Engineer: Which surface of the target, acyl carrier protein from Rothia, does this antibody Fv cover? These are the starting sequences.

Target: MSLDQLKELLASYLPQGSQDLDPFSSIFDAGLDSMGAFLLLDDLAAAGYQIEFTDFVAHPTLQFLREATA

Antibody: VH: EVQLVESGGGLVQPGGSLRLSCAASGFTSDDYSMNWVRQAPGKGLEWVSYIGRGGGKPYYADSVKGRFTISRDNAKNSLYLQMNSLRAEDTAVYYCARQKNILINGGGFDFFDYWGQGTLVTVSS VL: DIVMTQSPLSLPVTPGEPASISCRSSQSLSDEVLALFLDWYLQKPGQSPQLLIYLASTRASGVPDRFSGSGSGTDFTLKISRVEAEDVGVYYCMQMSRGITFGQGTRLEIK

The predicted pose of the binder on its target:
Amino acid sequence: MSLDQLKELLASYLPQGSQDLDPFSSIFDAGLDSMGAFLLLDDLAAAGYQIEFTDFVAHPTLQFLREATA
Amino acid sequence: EVQLVESGGGLVQPGGSLRLSCAASGFTSDDYSMNWVRQAPGKGLEWVSYIGRGGGKPYYADSVKGRFTISRDNAKNSLYLQMNSLRAEDTAVYYCARQKNILINGGGFDFFDYWGQGTLVTVSS
Amino acid sequence: DIVMTQSPLSLPVTPGEPASISCRSSQSLSDEVLALFLDWYLQKPGQSPQLLIYLASTRASGVPDRFSGSGSGTDFTLKISRVEAEDVGVYYCMQMSRGITFGQGTRLEIK
């Protein structure tokens, strides 16, 4: 998935939206909460992308998600 | 100073509908994830529904999925639970709860820091 | 779905004595970040639940030092070093790592 596709997916999880989200900064610092992280990975699984929760928590960035959904 | 006040509970027949409200004061509710938690008479706590910050995606317990809808109105600083197709097992006190988020070492952690006083829903013939 | 199982369900205690409440999860919460998503709530008679412990071991504001939380993985414990009459109520653990689920509650009573 592209950064634009990932930002579109993330927009409803973040209090300030996703447009200014730096690809290398923690998405938790942008306001993703614990339920949001769980739901995000569930949405990605429904789209066919299996991402280990522990891997996302260790690297909680758009860059990691882009690599994991390539 | 933070207050959550639930309303809209009452007696309703099975198959009926009811809309619960939670009025928030002392904080901007849009800045917080919000939850409904219920407690059947003499029983324990059961989480019902979640809505994320900033118009975030809702999430539901399997027992209510498809029947209940959580929403918020930022202009009224209020949280709602639309309950349709009510069943006897939905009889409970319904609490709204504010979810506090804190960051530790870049990780997000959440807990329910404030609860309302609850509103009783009774589903009975 | 993670099931949280509390033990005991009923806990009669003499004032001044210690109390211990166990909470076990059906799946490991052993991810270092996720293990901290274990909270404890107290519901005093006739009241709403109130936060007691968050992050498995951190006391909420105004909670006395006699309360302590510990644990990781699947096993978590709430301890009260010396029970007082005001501690009466139902104690609930809650996990927030995969959805949100409560334990069944432990009713602490003075005998």

Analyst: It covers a patch of short helices and loops, where hydrophobic side chains lie beside acidic ones. All structures and binding changes here are computed, and none is confirmed by measurement. Numbering runs sequentially along each chain, and antibody residues are marked heavy or light.

Engineer: Heavy G106, in CDR-H3, grazes target S26 and F28. Up, down or flat: what is predicted for G106S?

Analyst: Down. The complex no longer has a reliable modelled arrangement. The loop may need glycine's flexibility or small size here.

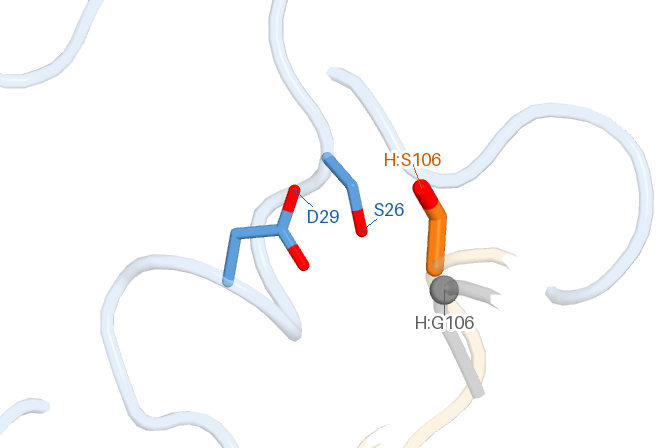
Heavy G106S near target S26 and D29, with the old side chain gray, the new one orange and target residues blue. Each close-up shows one of several predicted models, with close polar atoms joined by dashes; the text goes by what most predictions agree on, which may be fewer bonds.

Engineer: Heavy G55, in CDR-H2, has no lasting target contact. How does G55T affect recognition?

Analyst: Predicted recognition is essentially the same. Threonine only brushes target A11 and S12, probably too lightly to matter, so glycine stays.

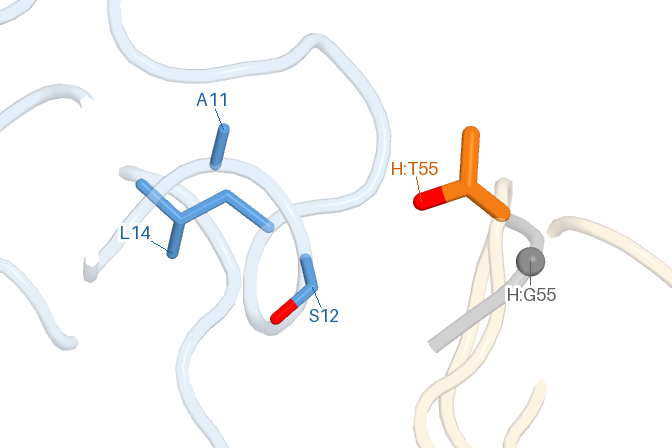
Heavy G55T with target A11, S12 and L14.

Engineer: Heavy Q99, in CDR-H3, hydrogen bonds to target D33. What affinity change is expected for Q99A?

Analyst: A predicted decrease, with no dependable placement on the target. Alanine's side chain cannot donate a hydrogen bond, which likely leaves the D33 carboxylate short of a partner.

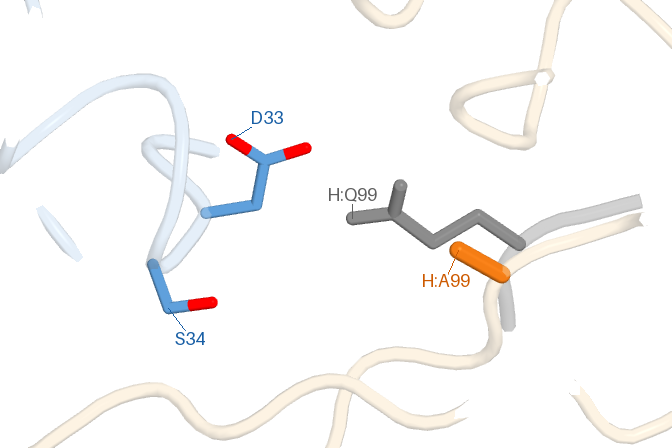
Heavy Q99A with target D33 and S34.

Engineer: Heavy S33, in CDR-H1, also hydrogen bonds to target D33. Which way does S33N move binding?

Analyst: Far down, by prediction, and the binding geometry becomes uncertain. Asparagine can donate hydrogen bonds too, so the trouble is probably its greater bulk and different reach.

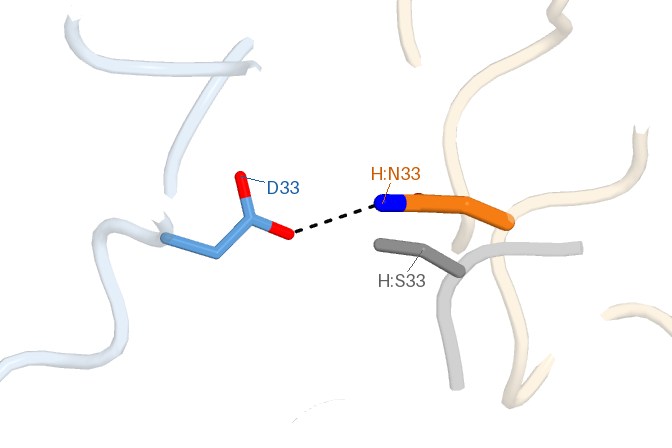
Heavy S33N with target D33.

Engineer: Heavy G108, in CDR-H3, lightly touches target F28 and S34. What does G108A do to recognition?

Analyst: Predicted recognition improves. Alanine rests against F28, where its methyl plausibly fills a small gap and may also steady the loop. This becomes the working design.

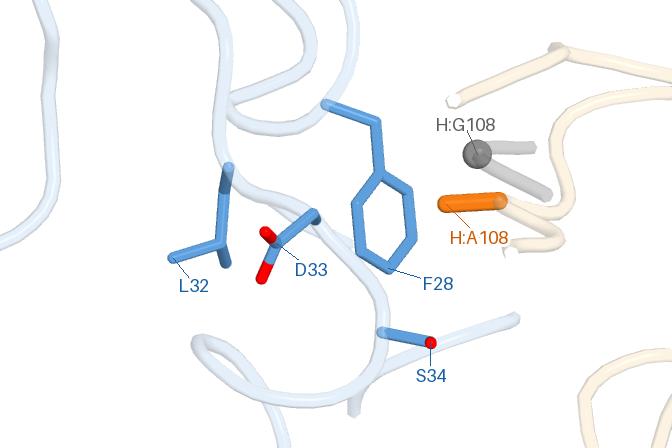
Heavy G108A with target F28, L32, D33 and S34.

Engineer: With heavy A108 against target F28, what affinity change is expected for A108L?

Analyst: A predicted decrease. Leucine contacts F28, D33 and S34, but it may crowd the polar groups around the last two. Touching more residues need not mean fitting better, and alanine stays.

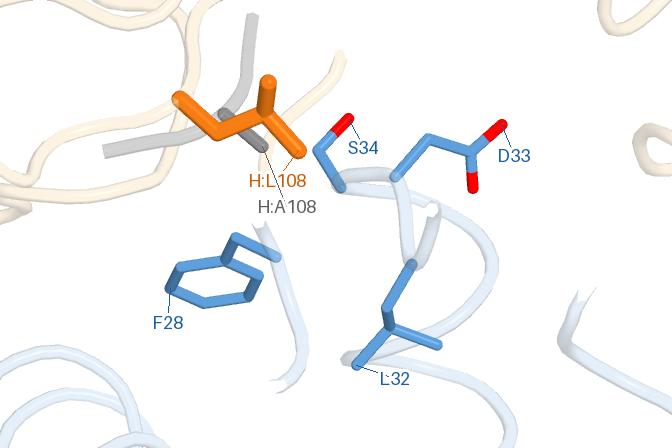
Heavy A108L with target F28, L32, D33 and S34.

Engineer: Heavy K57, in CDR-H2, lies against target Y13 and L39, hydrogen bonds to Y13, pairs backbones with S12 and forms a salt bridge with D43. Is K57R up, down or flat?

Analyst: Flat, in the prediction. Arginine reproduces all those contacts, suggesting that either long, positive side chain serves. Lysine remains.

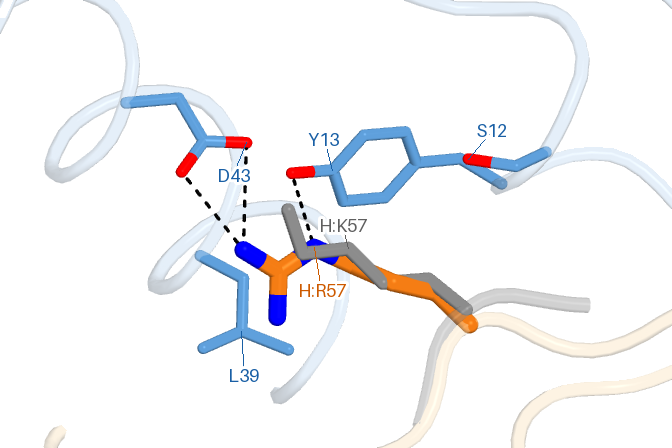
Heavy K57R with target S12, Y13, L39 and D43.

Engineer: Light V33, in CDR-L1, sits against target T54 in the working design. How is recognition with V33I?

Analyst: About the same, as modelled. Isoleucine finds no stable contact, and heavy Y50 loses its packing with target L39. Neither contact seems to count for much, and valine is kept.

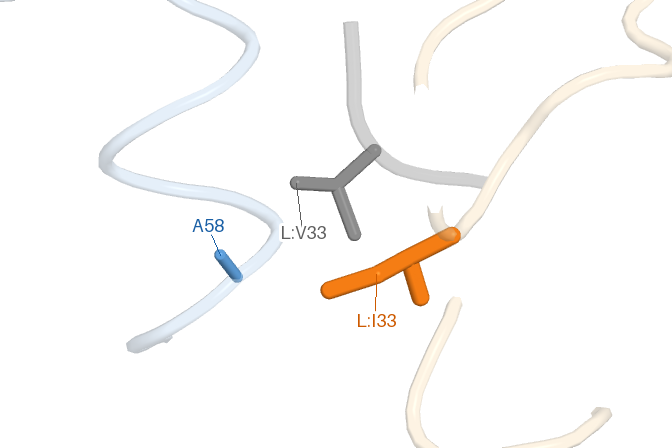
Light V33I with target A58, the old binder laid onto the new pose.

Engineer: Heavy R53, in CDR-H2, lies against target P15 and G31 and hydrogen bonds to the G31 backbone. What happens to affinity with R53S?

Analyst: It is expected to fall. Serine just skims P15 and is probably too short to span this stretch of the target.

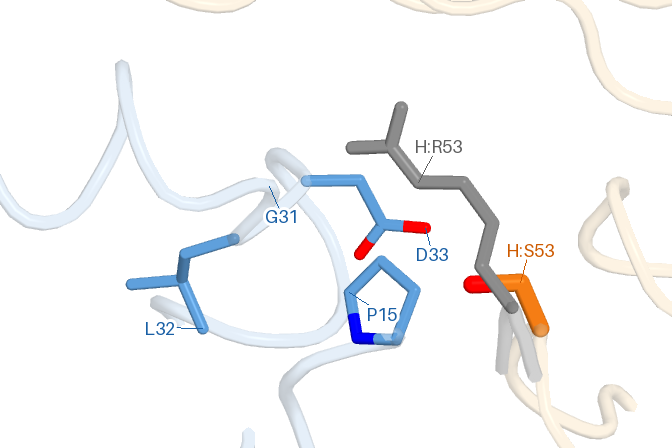
Heavy R53S with target P15, G31, L32 and D33.

Engineer: Heavy S33 still hydrogen bonds to target D33. Which way does S33N go now that heavy A108 is present?

Analyst: Far down again in the prediction, with no trustworthy arrangement of the complex. The apparent need for a small partner beside D33 holds in both backgrounds.

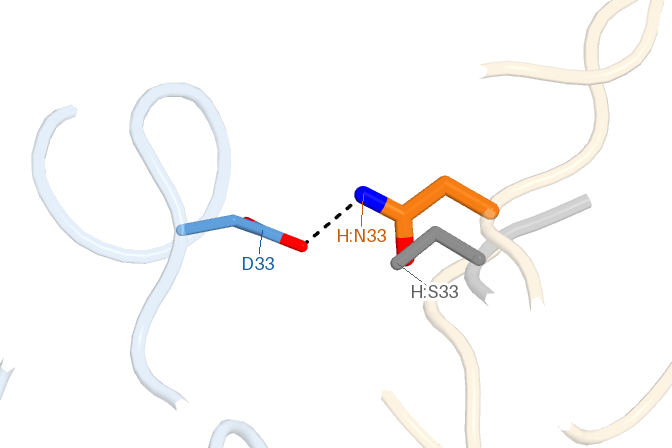
Heavy S33N beside target D33, in the heavy A108 background.

Engineer: In CDR-H2, heavy G56 grazes target S12, and heavy Y59 covers M35, F38 and L39. How does G56S/Y59M affect recognition?

Analyst: Predicted recognition suffers. Serine gains packing with Y13, while methionine keeps M35 and L39 but misses F38, and heavy Y50 loses L39. The broad ring may suit this hydrophobic patch better, though either replacement could be responsible.

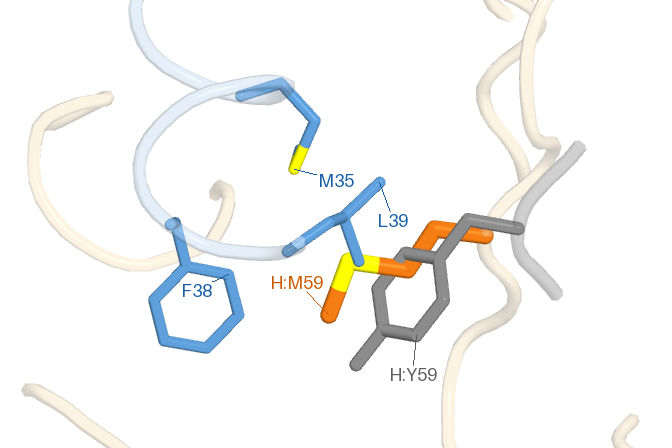
Heavy Y59M with target M35, F38 and L39.

Engineer: Back to heavy R53, with its packing on target P15 and G31 and its bond to the G31 backbone. What affinity change is expected for R53K?

Analyst: A predicted decrease. Lysine keeps P15 and the hydrogen bond but no longer lies against G31. Elsewhere, heavy L103 gains target D29 and heavy Y59 loses F38. With serine also worse, arginine's reach and flat guanidinium group may matter beyond its charge.

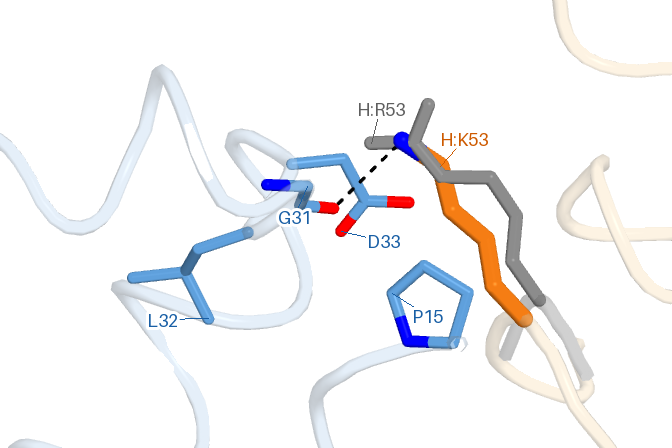
Heavy R53K with target P15, G31, L32 and D33.

Engineer: Heavy G107, in CDR-H3, makes no consistent target contact. Up, down or flat for G107V?

Analyst: Up, by prediction. Valine meets target V57, and the heavy G106 backbone gains a hydrogen bond to S26, although heavy Y50 loses L39. The likely benefit is a new hydrophobic contact with a better-seated loop. The working design now carries heavy G107V/G108A.

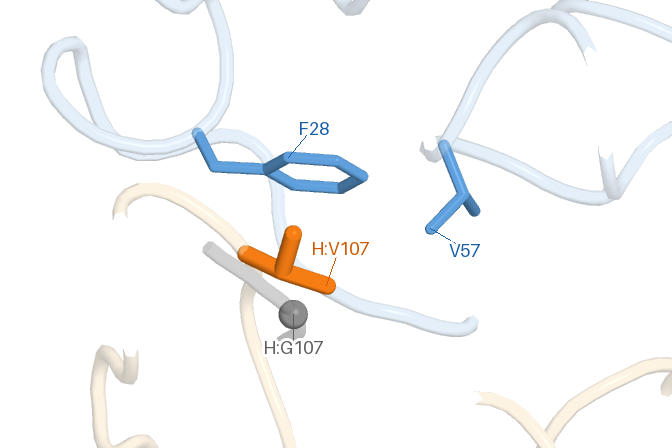
Heavy G107V with target F28 and V57.

Engineer: Heavy Y50, in CDR-H2, hydrogen bonds to target D33 and lies against D33 and M35. What does Y50R do to recognition?

Analyst: Modelled recognition suffers, even though arginine forms a salt bridge with D33 and keeps M35, and light D31 gains target T54. A flexible, charged side chain may cost more to bury than a rigid ring that presents a hydroxyl.

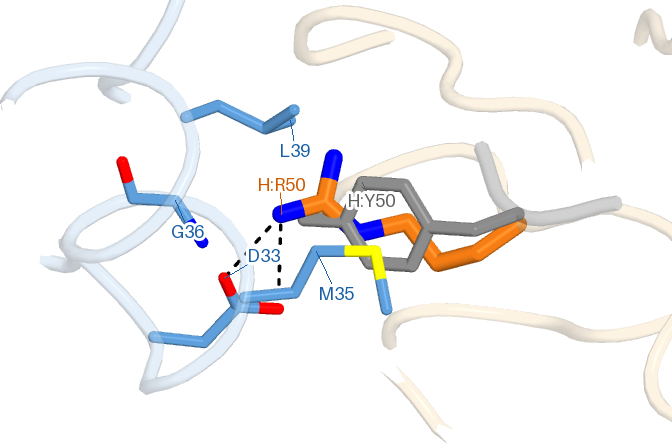
Heavy Y50R with target D33, M35, G36 and L39.

Engineer: Heavy V107 rests on target V57. What is the expected affinity change for V107F?

Analyst: A predicted decrease. Phenylalanine still reaches V57, but the backbone bond from heavy G106 to target S26 disappears. The larger ring probably displaces the loop, so valine stays.

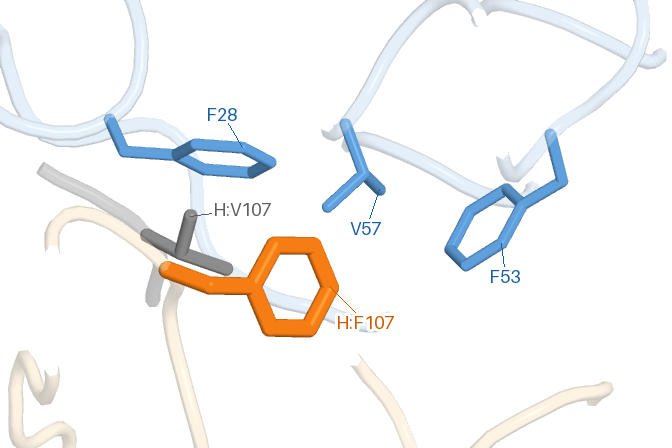
Heavy V107F with target F28, F53 and V57.

Engineer: Heavy Y50 bonds to target D33 and packs with D33 and M35, while light S30, in CDR-L1, brushes T54. Which way does binding go for heavy Y50F/light S30P?

Analyst: The prediction is far down. Phenylalanine retains only M35, and proline has no lasting contact. Losing the hydroxyl that bonds to D33 is a plausible cause, but proline could also distort its loop, and the two effects cannot be separated.

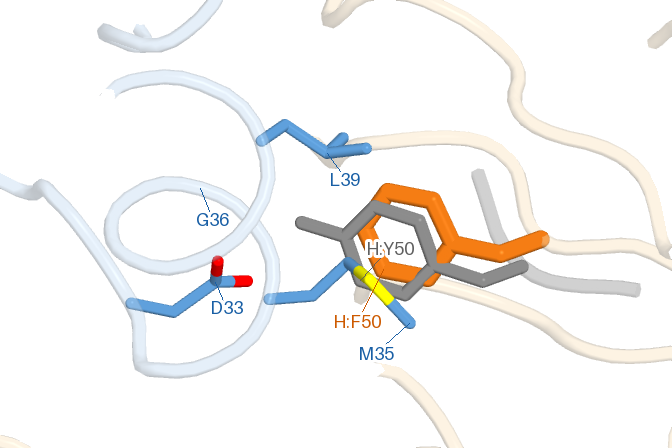
Heavy Y50F with target D33, M35, G36 and L39.

Engineer: In CDR-H3, heavy L103 contacts target F28, and heavy A108 now contacts F28 and D33. How is recognition with L103Y/A108G?

Analyst: It is predicted to suffer. Tyrosine reaches F28 and D29, and heavy D110 gains packing with D33, but glycine only skims F28 and S34. Losing the methyl that helped earlier could explain this, leaving tyrosine's own effect unknown.

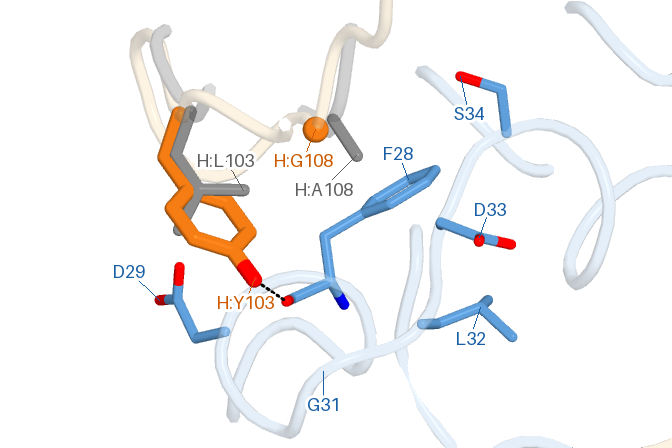
Heavy L103Y/A108G with target F28, D29, G31, L32, D33 and S34.

Engineer: Heavy G52, in CDR-H2, has no stable target contact, and light S97, in CDR-L3, sits against target F53. What affinity change is expected for heavy G52N/light S97M?

Analyst: A predicted increase, and both are carried forward. Asparagine hydrogen bonds to the target S12 backbone, while methionine only grazes F38 and F53. Heavy K57 loses its backbone pairing with S12, and heavy R53 loses its bond and packing with G31. The new hydrogen bond may help, but the contacts do not fully explain the gain, and neither replacement can be credited alone.

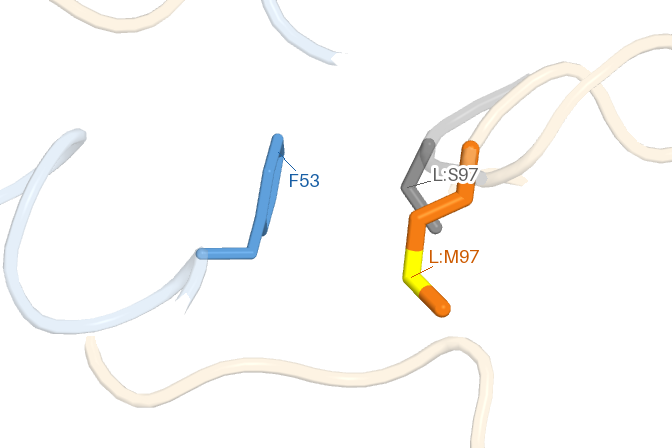
Light S97M with target F53.

Engineer: Which design is best overall?

Analyst: The one with heavy G52N/G107V/G108A and light S97M. It is predicted to bind far better than the start, with a confidently modelled interface.

Its sequence is: VH: EVQLVESGGGLVQPGGSLRLSCAASGFTSDDYSMNWVRQAPGKGLEWVSYINRGGGKPYYADSVKGRFTISRDNAKNSLYLQMNSLRAEDTAVYYCARQKNILINGVAFDFFDYWGQGTLVTVSS VL: DIVMTQSPLSLPVTPGEPASISCRSSQSLSDEVLALFLDWYLQKPGQSPQLLIYLASTRASGVPDRFSGSGSGTDFTLKISRVEAEDVGVYYCMQMMRGITFGQGTRLEIK

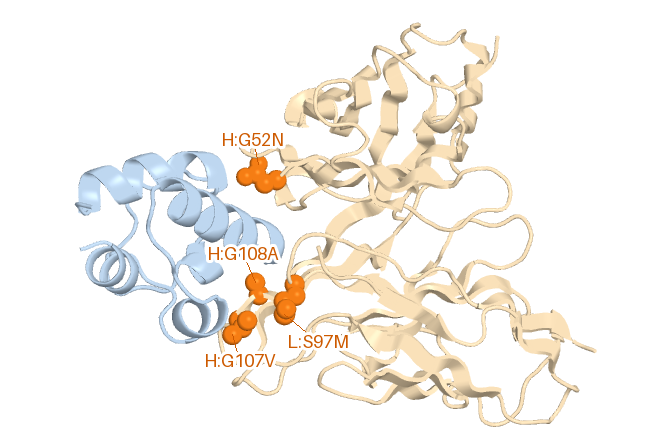
The final complex, with the target pale blue, the binder pale orange and side chains that differ from the start as orange spheres.

Engineer: What does this target want from a binder?

Analyst: The predictions favor neutral hydrogen-bond donors around target D33, supplied by heavy S33, Y50 and Q99. Next door, target S34 bonds to heavy D110 and the light M96 backbone. They also favor modest hydrophobic side chains in CDR-H3, with alanine at heavy 108 against target F28 and valine at heavy 107 against V57, next to glycine at heavy 106.

Heavy Y59 and light F37, R98 and I100 cover the hydrophobic patch of target M35, F38, L39 and F53, though none is changed alone. Heavy 57 takes lysine or arginine opposite target D43. Heavy 53 does best with arginine beside target P15, although its G31 contacts are absent from the best design. Heavy N52 and light M97 are supported only as a pair.

The predictions argue against enlarging heavy S33 to asparagine, removing the donor at heavy Q99, trading heavy Y50 for a salt bridge, or putting bulky side chains at heavy 107 and 108, where a snug fit appears to count for more than size.